# Fitting a minibinder to a tRNA methyltransferase

A surface that mixes charges with greasy patches poses an awkward problem. A binder must cover the hydrophobic parts while offering a partner to each polar group it takes away from water. This site on a Bacillota tRNA 5-hydroxyuridine methyltransferase is such a surface, built largely of loops bearing acidic, basic and aromatic side chains.

Target sequence: MNSIVNEQLQDYLRQLSKSKDETILELEEFAKNNHIPIVEPEVRQLLKMILLTEQPKSILEIGTAIGYSSIVMKKTCPAAKITTVENYEENANFARENFEKYGYDDIELIFGDGYEVMKNMDTKFDLIFIDAAKGQYIKYFEEAVRLSNKNSVIVCDNVLFRGMVCEKEFYEHRHRKITIVKRLREFLEIISDSSKYDTTIIPIDDGMSITKLK

Starting 71-residue minibinder: MENFDRLDSEEEAYRQMRLRFPPLKGSDILDVLDLGPEGNLDYEDILEEHAGVDSDSEDVQALRRYFDRQR

The two are predicted to dock like this:
């Protein structure tokens, strides 16, 4: 099985999650035509539900890409101040163009390395969304905690590495794959410490963690 | 291909992986770019498992040469 969930069920949920919003559809087509990875439809819908429930006033996103998730979040919570960080110039240019084209110029884009940008911030955020190098999620999460208020939410995408995080035989048979799996296992254990955090890990697409600070 | 053989920046490596290995997620590409310059060959396993790219392919060999130049 190539997915964490049954493929037929995943395809069904993706069909149910198709957007009818013209802006979202155009961004999805842009991403498809340019081979730019964006969140899958069922993940987009989960992100929307988190936002509708939490009603954040300030959002930090690490990993802007073309601005797809930024725009989804802004459409869901129009009053939120969104700051998004992108390390690559081509991506940042795509995002700026899309923000202008669709009227989301009030989304703040910061061009720079996500970890270094976070380290230099002193602003607190109600929600922090991380979609970056997964082998570095511990240090991104540590900075996200520092940049959080009481009751802030930290969301990390792609945390399950196709389910390999749970396979001990994979370690022993293919030890070269140990780095990312080992780092993600450590990350998942850290965020699952119930003395510090309220975390759920959802096996949707390549996994998503949702953490509330205590 | 000729573009892989002329990699001269991390951003160009990101762009080429995005174009040539479309099953990869953005976060997978970032993991490859994180491991490669360290000489950690686990990045080749990411490419095999998530994009189905053979480590013997010309594209992976070119990427390996790029990472070797970063050290």
């Amino acid at each position: 099985m190539n997915s964490i969930v049954n493929e037929q069920l995943q395809d069904y949920l993706r069909q149910l999650s198709k957007s009818k919003d013209e802006t979202i559809l155009e961004l999805e087509e842009f991403a498809k035509n340019n081979h730019i990875p964006i969140v899958e439809p069922e993940v987009r819908q989960l992100l929307k539900m988190i936002l509708l429930t939490e009603q954040p006033k300030s959002i930090l996103e690490i990993g802007t890409a073309i601005g797809y998730s930024s725009i989804v979040m802004k459409k869901t919570c129009p009053a939120a101040k969104i700051t998004t960080v992108e390390n690559y110039e081509e991506n940042a240019n795509f995002a700026r163009e899309n923000f202008e084209k669709y009227g989301y110029d009030d989304i703040e884009l910061i061009f720079g390395d996500g970890y270094e940008v976070m380290k230099n911030m002193d602003t607190k955020f109600d929600l922090i969304f991380i979609d970056a190098a997964k082998g570095q999620y511990i240090k991104y999460f540590e900075e996200a905690v520092r940049l959080s208020n009481k009751n802030s939410v930290i969301v990390c995408d792609n945390v399950l590495f196709r389910g390999m995080v749970c396979e001990k035989e994979f370690y022993e048979h293919r030890h070269r794959k140990i780095t990312i799996v080992k780092r993600l296992r450590e990350f998942l254990e850290i965020i699952s410490d119930s003395s510090k955090y309220d975390t759920t890990i959802i096996p949707i697409d390549d996994g998503m963690s949702i953490t509330k600070l205590k | 291909m000729e573009n892989f053989d002329r990699l001269d920046s991390e951003e160009e490596a990101y762009r080429q992986m995005r174009l040539r290995f479309p099953p990869l997620k953005g976060s997978d590409i970032l993991d490859v770019l994180d491991l490669g310059p360290e000489g950690n060959l686990d990045y080749e396993d990411i490419l095999e498992e998530h994009a189905g790219v053979d480590s013997d392919s010309e594209d992976v060999q070119a990427l390996r040469r790029y990472f070797d130049r970063q050290r």

All structures and binding outcomes here were computed, and none came from an assay. A script chose the mutations, applying each set to the parent sequence, meaning the best design so far.

## 1. P22Q

Pro22 sat in a binder loop, without lasting target contact. Versus the parent sequence, P22Q was predicted to bind far worse. No reliable bound arrangement emerged. Proline restricts the backbone, so it may have shaped the loop joining helices 1 and 2.

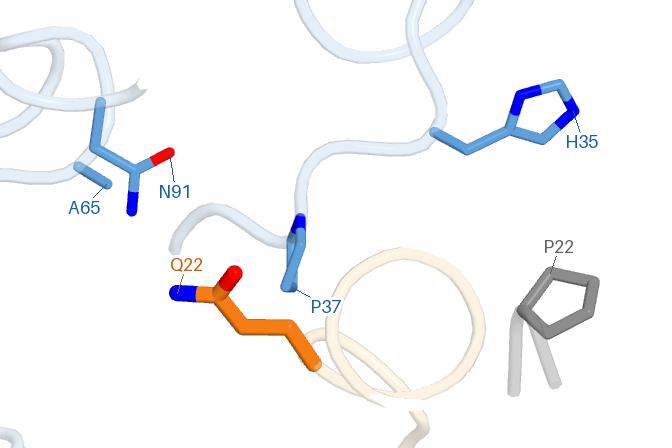
P22Q overlaid on the parent pose near target His35 and Pro37, with the old side chain gray, the new one orange and target residues blue. Dashes in these pictures mark polar contacts in a single prediction; the text counts only contacts that most of the models share.

## 2. E12D/H50L

Binder Glu12, in helix 1, had no steady partner, while His50, in helix 3, lay against target Phe161 and Arg162 and hydrogen-bonded to the latter. Predicted affinity went up, and this mutant became the parent sequence.

Leu50 kept both packing partners without the hydrogen bond, and Asp12 remained unengaged. Leucine may suit the aromatic ring and arginine's hydrocarbon stem, though neither mutation was tested alone.

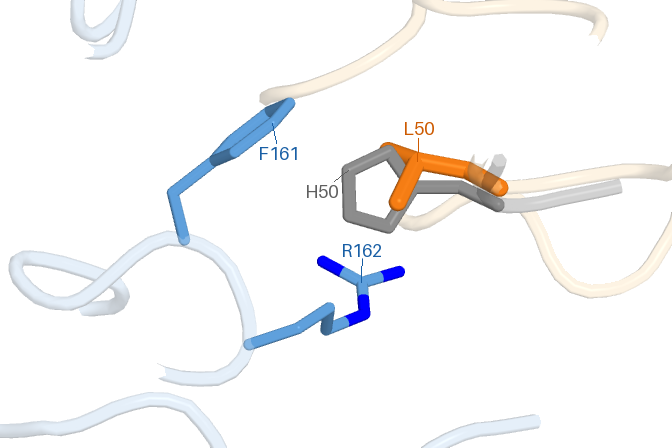
H50L beside target Phe161 and Arg162.

## 3. E10K/R18Q

In binder helix 1, Glu10 hydrogen-bonded to target Tyr88, while Arg18 ran along target Asn34 to Pro37 and paired with Glu90. Modelled recognition of the target was essentially intact, and the parent sequence stayed.

Lys10 touched Tyr88 and bonded to target Asn87, while Gln18 retained only Pro37. New hydrogen bonds from binder Tyr14 and Arg15 may have offset the losses.

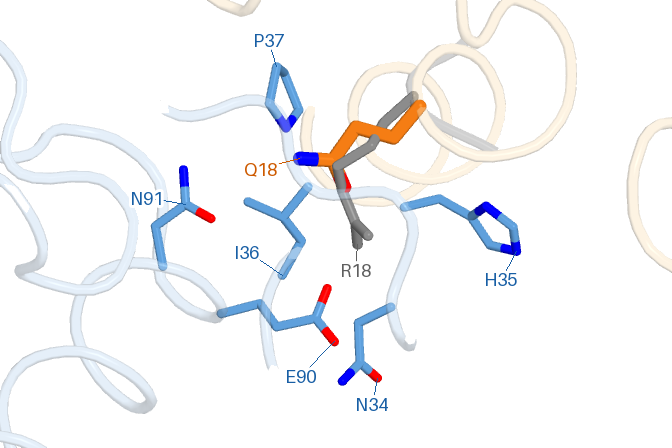
R18Q near target Asn34, Pro37 and Glu90.

## 4. D28Q/L30D

In binder helix 2, Asp28 formed salt bridges with target Lys134 and Arg162, and Leu30 nestled against Tyr88, Ala132 and Ala133. The mutant was predicted to be a far worse binder than the parent sequence.

Gln28 only grazed target Lys134 and Asp206, while Asp30 bonded to Tyr88 and touched Ala133. Lost salt bridges, a charge in a hydrophobic patch, or both could explain the drop.

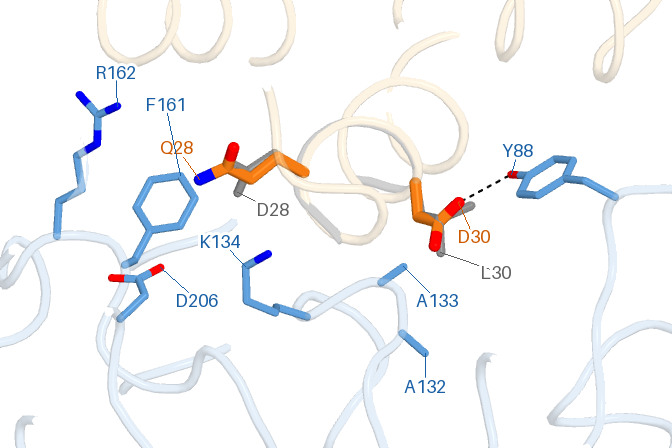
D28Q and L30D among target Tyr88, Ala133, Lys134 and Arg162.

## 5. Q16F

Gln16, in binder helix 1, made no persistent contact with the target. The predicted outcome was a gain of affinity, and Q16F was carried forward.

Phe16 made none either, although binder Tyr14 gained a hydrogen bond to target Asn91. The contacts offered no clear explanation, but phenylalanine might have steadied the binder's own fold.

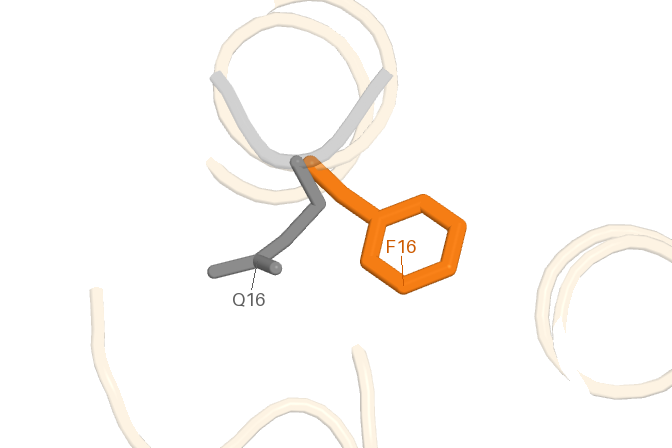
Q16F, with no target residue close enough to draw.

## 6. E11Q/G26S

Binder Glu11, in helix 1, touched target Tyr88 and bonded to the backbone of Glu89 and Glu90, close to Glu89's negative charge. Gly26, in helix 2, brushed target Pro37. The mutant was predicted to bind about as well as the parent sequence, which was retained.

Gln11 still touched Tyr88 and bonded to the target backbone at Asn87 and Glu89, while Ser26 remained peripheral. Such bonds need no charge, which may explain the tolerance.

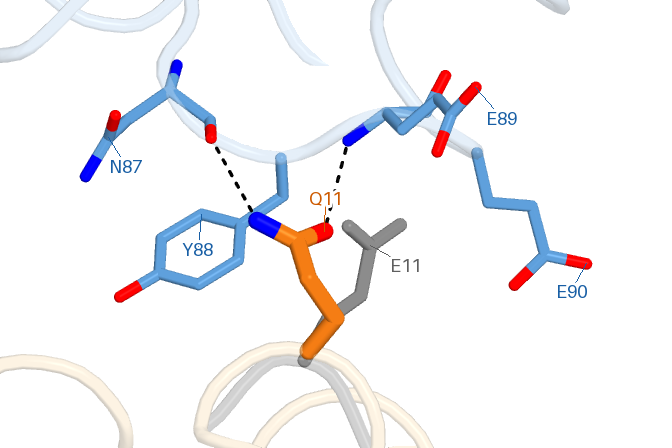
E11Q beside target Asn87 through Glu90.

## 7. S27D/L30F

Ser27, in binder helix 2, hydrogen-bonded to target Lys134 and Asn158, while Leu30 covered the patch beside target Tyr88. Predicted affinity fell sharply. The mutant could not be placed with confidence. Both replacements were larger, so either may have crowded the site.

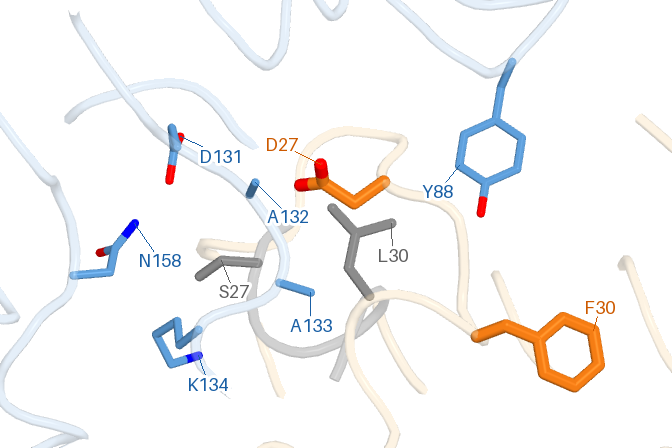
S27D and L30F overlaid on the parent pose near target Tyr88, Asp131, Lys134 and Asn158.

## 8. D28Y

Binder Asp28 bridged target Lys134 and Arg162, despite sitting near the like-charged Asp206. With tyrosine there, computed recognition was far poorer.

Tyr28 lay against target Lys134, Phe161 and Arg162 and hydrogen-bonded to Asp206. These contacts apparently could not replace the salt bridges, which Gln28 had also lacked.

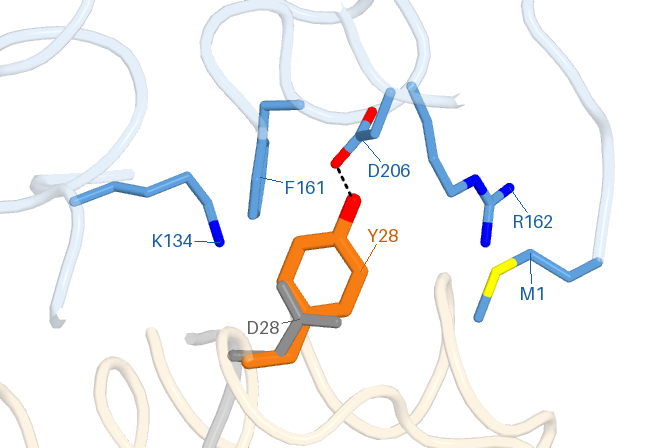
D28Y among target Lys134, Phe161, Arg162 and Asp206.

## 9. S27F/E48Y

Binder Ser27 bonded to target Lys134 and Asn158, and Glu48, in helix 3, paired with target Arg174. The mutant was a much worse predicted binder than the parent sequence. No dependable complex emerged. Crowding at position 27 and a lost charge pair at 48 were both plausible causes.

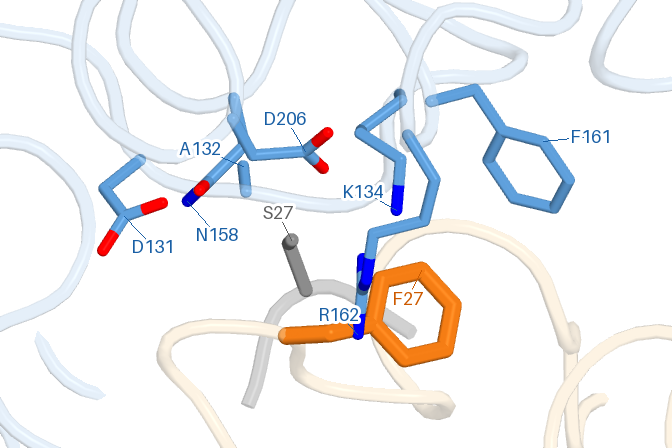
S27F overlaid on the parent pose near target Lys134 and Asn158.

## 10. K25R/L33F

The binder's loop residue Lys25 paired with target Asp205 and rested against Arg162 and Asp206. Leu33, in helix 2, skimmed target Tyr88. The prediction was a large loss of affinity.

Arg25 paired with both aspartates but approached the positive target residues Arg14 and Arg162, while Phe33 scarcely reached Tyr88. These contacts did not settle which mutation was responsible.

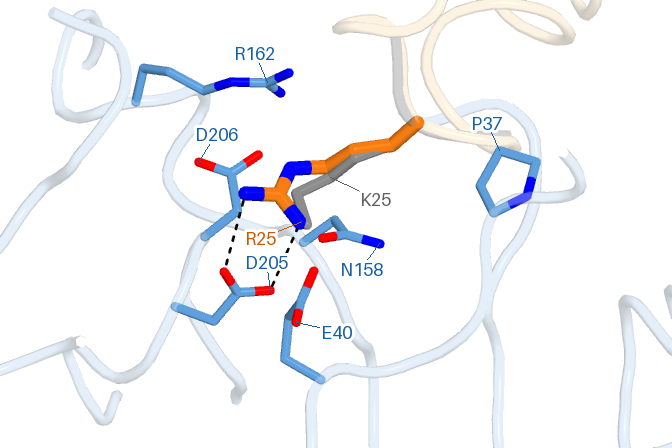
K25R near target Arg162, Asp205 and Asp206.

## 11. E49V

Glu49, in binder helix 3, leaned on target Met164 and formed a salt bridge with Arg174. Versus the parent sequence, E49V was expected to bind far worse. Its bound position was uncertain. Valine is short, uncharged and a poor helix former, any of which could have mattered.

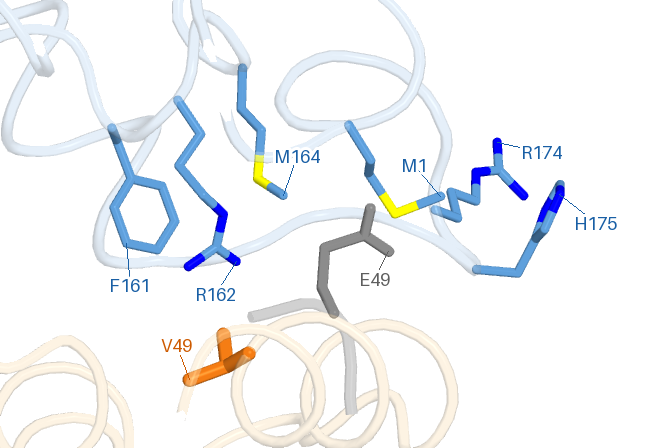
E49V near target Met164 and Arg174.

## 12. R18F/S27Q

Binder Arg18 engaged target Asn34 to Pro37 and Glu90, while Ser27 bonded to Lys134 and Asn158. Predicted affinity dropped steeply. There was no trustworthy pose to inspect. Glutamine may have been too long for position 27, although replacing Arg18 could also have contributed.

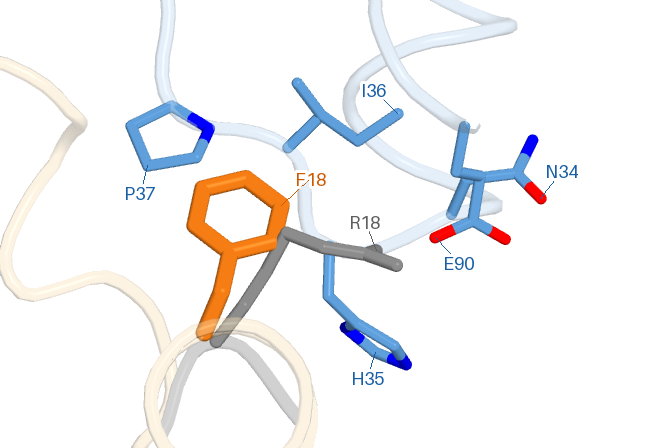
R18F overlaid on the parent pose near target His35, Pro37 and Glu90.

## 13. Y14P/S27Q

Tyr14, in binder helix 1, touched target Tyr88 and bonded to Asn91, while Ser27 held Lys134 and Asn158. Modelled recognition was much poorer. The mutant lacked a convincing placement. Proline probably disturbed the helix, and glutamine may again have fitted badly.

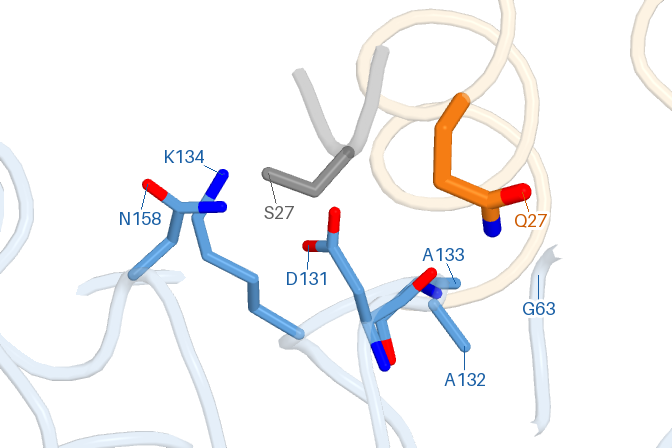
S27Q overlaid on the parent pose near target Asp131, Lys134 and Asn158.

## 14. L50H/A62L

Binder Leu50 lay against target Phe161 and Arg162, while Ala62, in helix 4, had no regular target contact. The mutant was predicted to be a worse binder than the parent sequence.

His50 regained its hydrogen bond to Arg162, and Leu62 stayed off the interface. Together with mutant 2, this suggested a preference for leucine at position 50, though both comparisons included a second mutation.

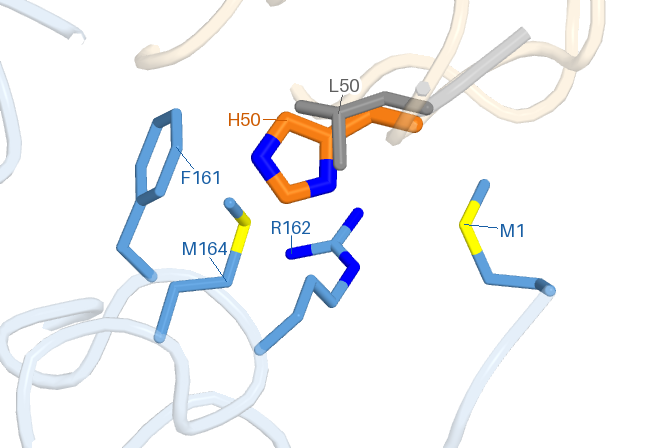
L50H beside target Phe161 and Arg162.

## 15. E10A

Binder Glu10 touched and hydrogen-bonded to target Tyr88. The predicted outcome was essentially no change in affinity, so the parent sequence stood.

Ala10 hardly reached the ring, but binder Leu33 now settled against it. The glutamate's hydrogen bond appeared dispensable.

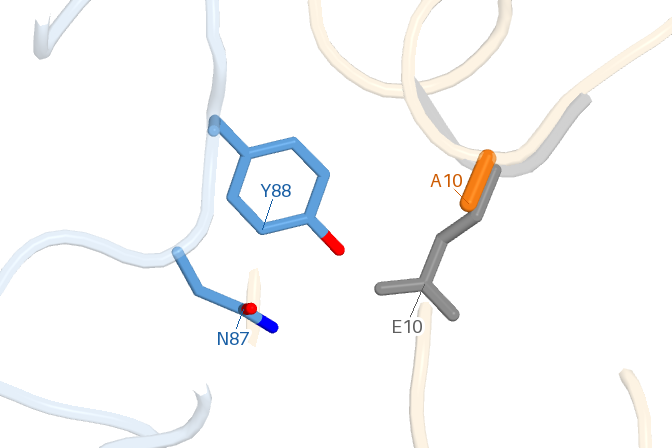
E10A beside target Asn87 and Tyr88.

## 16. P23Q/K25R

In the binder's loop, Pro23 grazed target Arg162, while Lys25 paired with Asp205 and touched Arg162 and Asp206. The mutant was computed to bind about as well as the parent sequence and was not adopted.

Gln23 made a backbone hydrogen bond with Arg162, and Arg25 repeated its contacts from mutant 10. That cast suspicion on L33F for the earlier loss, unless Gln23 compensated for the arginine here.

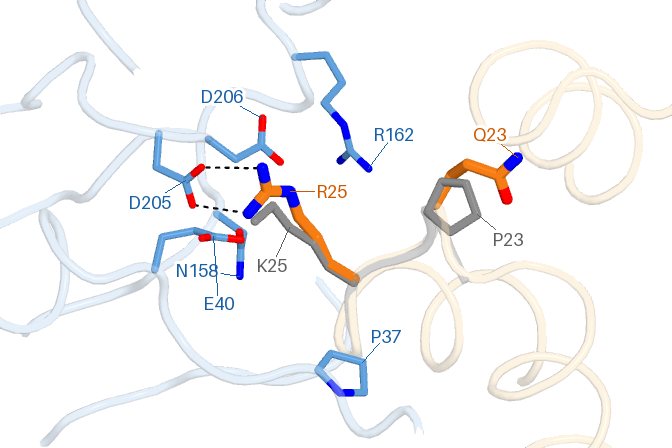
P23Q and K25R near target Arg162, Asp205 and Asp206.

## 17. R18K/N40F

Binder Arg18 spanned target Asn34 to Pro37 and paired with Glu90, while the binder's loop residue Asn40 hydrogen-bonded to target Thr179. Predicted affinity went down.

Lys18 kept only the salt bridge, and Phe40 found no stable partner. Since Gln18 had been tolerated in mutant 3, N40F may have been the costlier change, though it was never isolated.

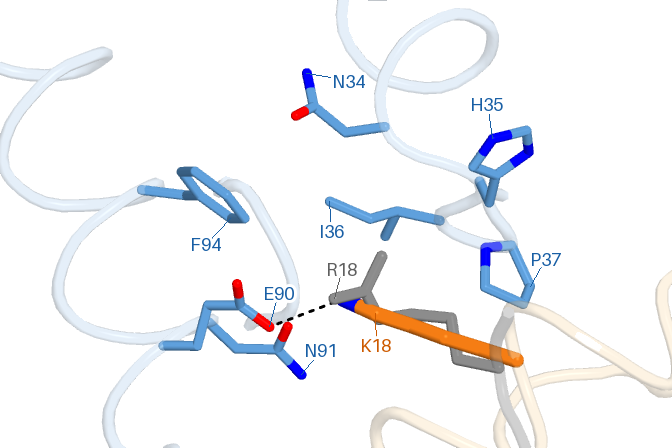
R18K near target His35, Pro37 and Glu90.

## What this target wants

The best design was mutant 5, carrying E12D/Q16F/H50L. It was predicted to bind far better than the start, with a confidently modelled interface.

Final sequence: MENFDRLDSEEDAYRFMRLRFPPLKGSDILDVLDLGPEGNLDYEDILEELAGVDSDSEDVQALRRYFDRQR

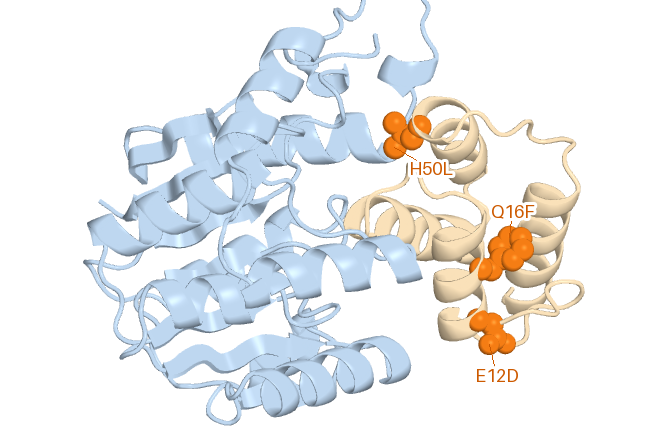
The final complex, with the target pale blue, the binder pale orange and the E12D/Q16F/H50L side chains as orange spheres.

The predictions favored acidic binder residues facing the target's positive charges: Asp28 at Lys134 and Arg162, and Glu49 at Arg174. Single mutations also supported keeping Pro22 and placing phenylalanine at binder position 16, although neither steadily touched the target.

With less certainty, paired mutations favored a small polar serine at binder position 27, leucines at 30 and 50 against the Tyr88 and Phe161 patches, and a hydrogen-bonding asparagine at 40. Binder Tyr14, Asp31 and Asp42 also carried the modelled interface but were never tested individually. Positions 10 and 11 were more forgiving.

The predictions argued against removing the acids at binder positions 28 and 49 and, more tentatively, against enlarging Ser27 or Leu33 or putting proline within helix 1. They also gave reason to distrust extra contacts gained at the expense of a well-placed salt bridge.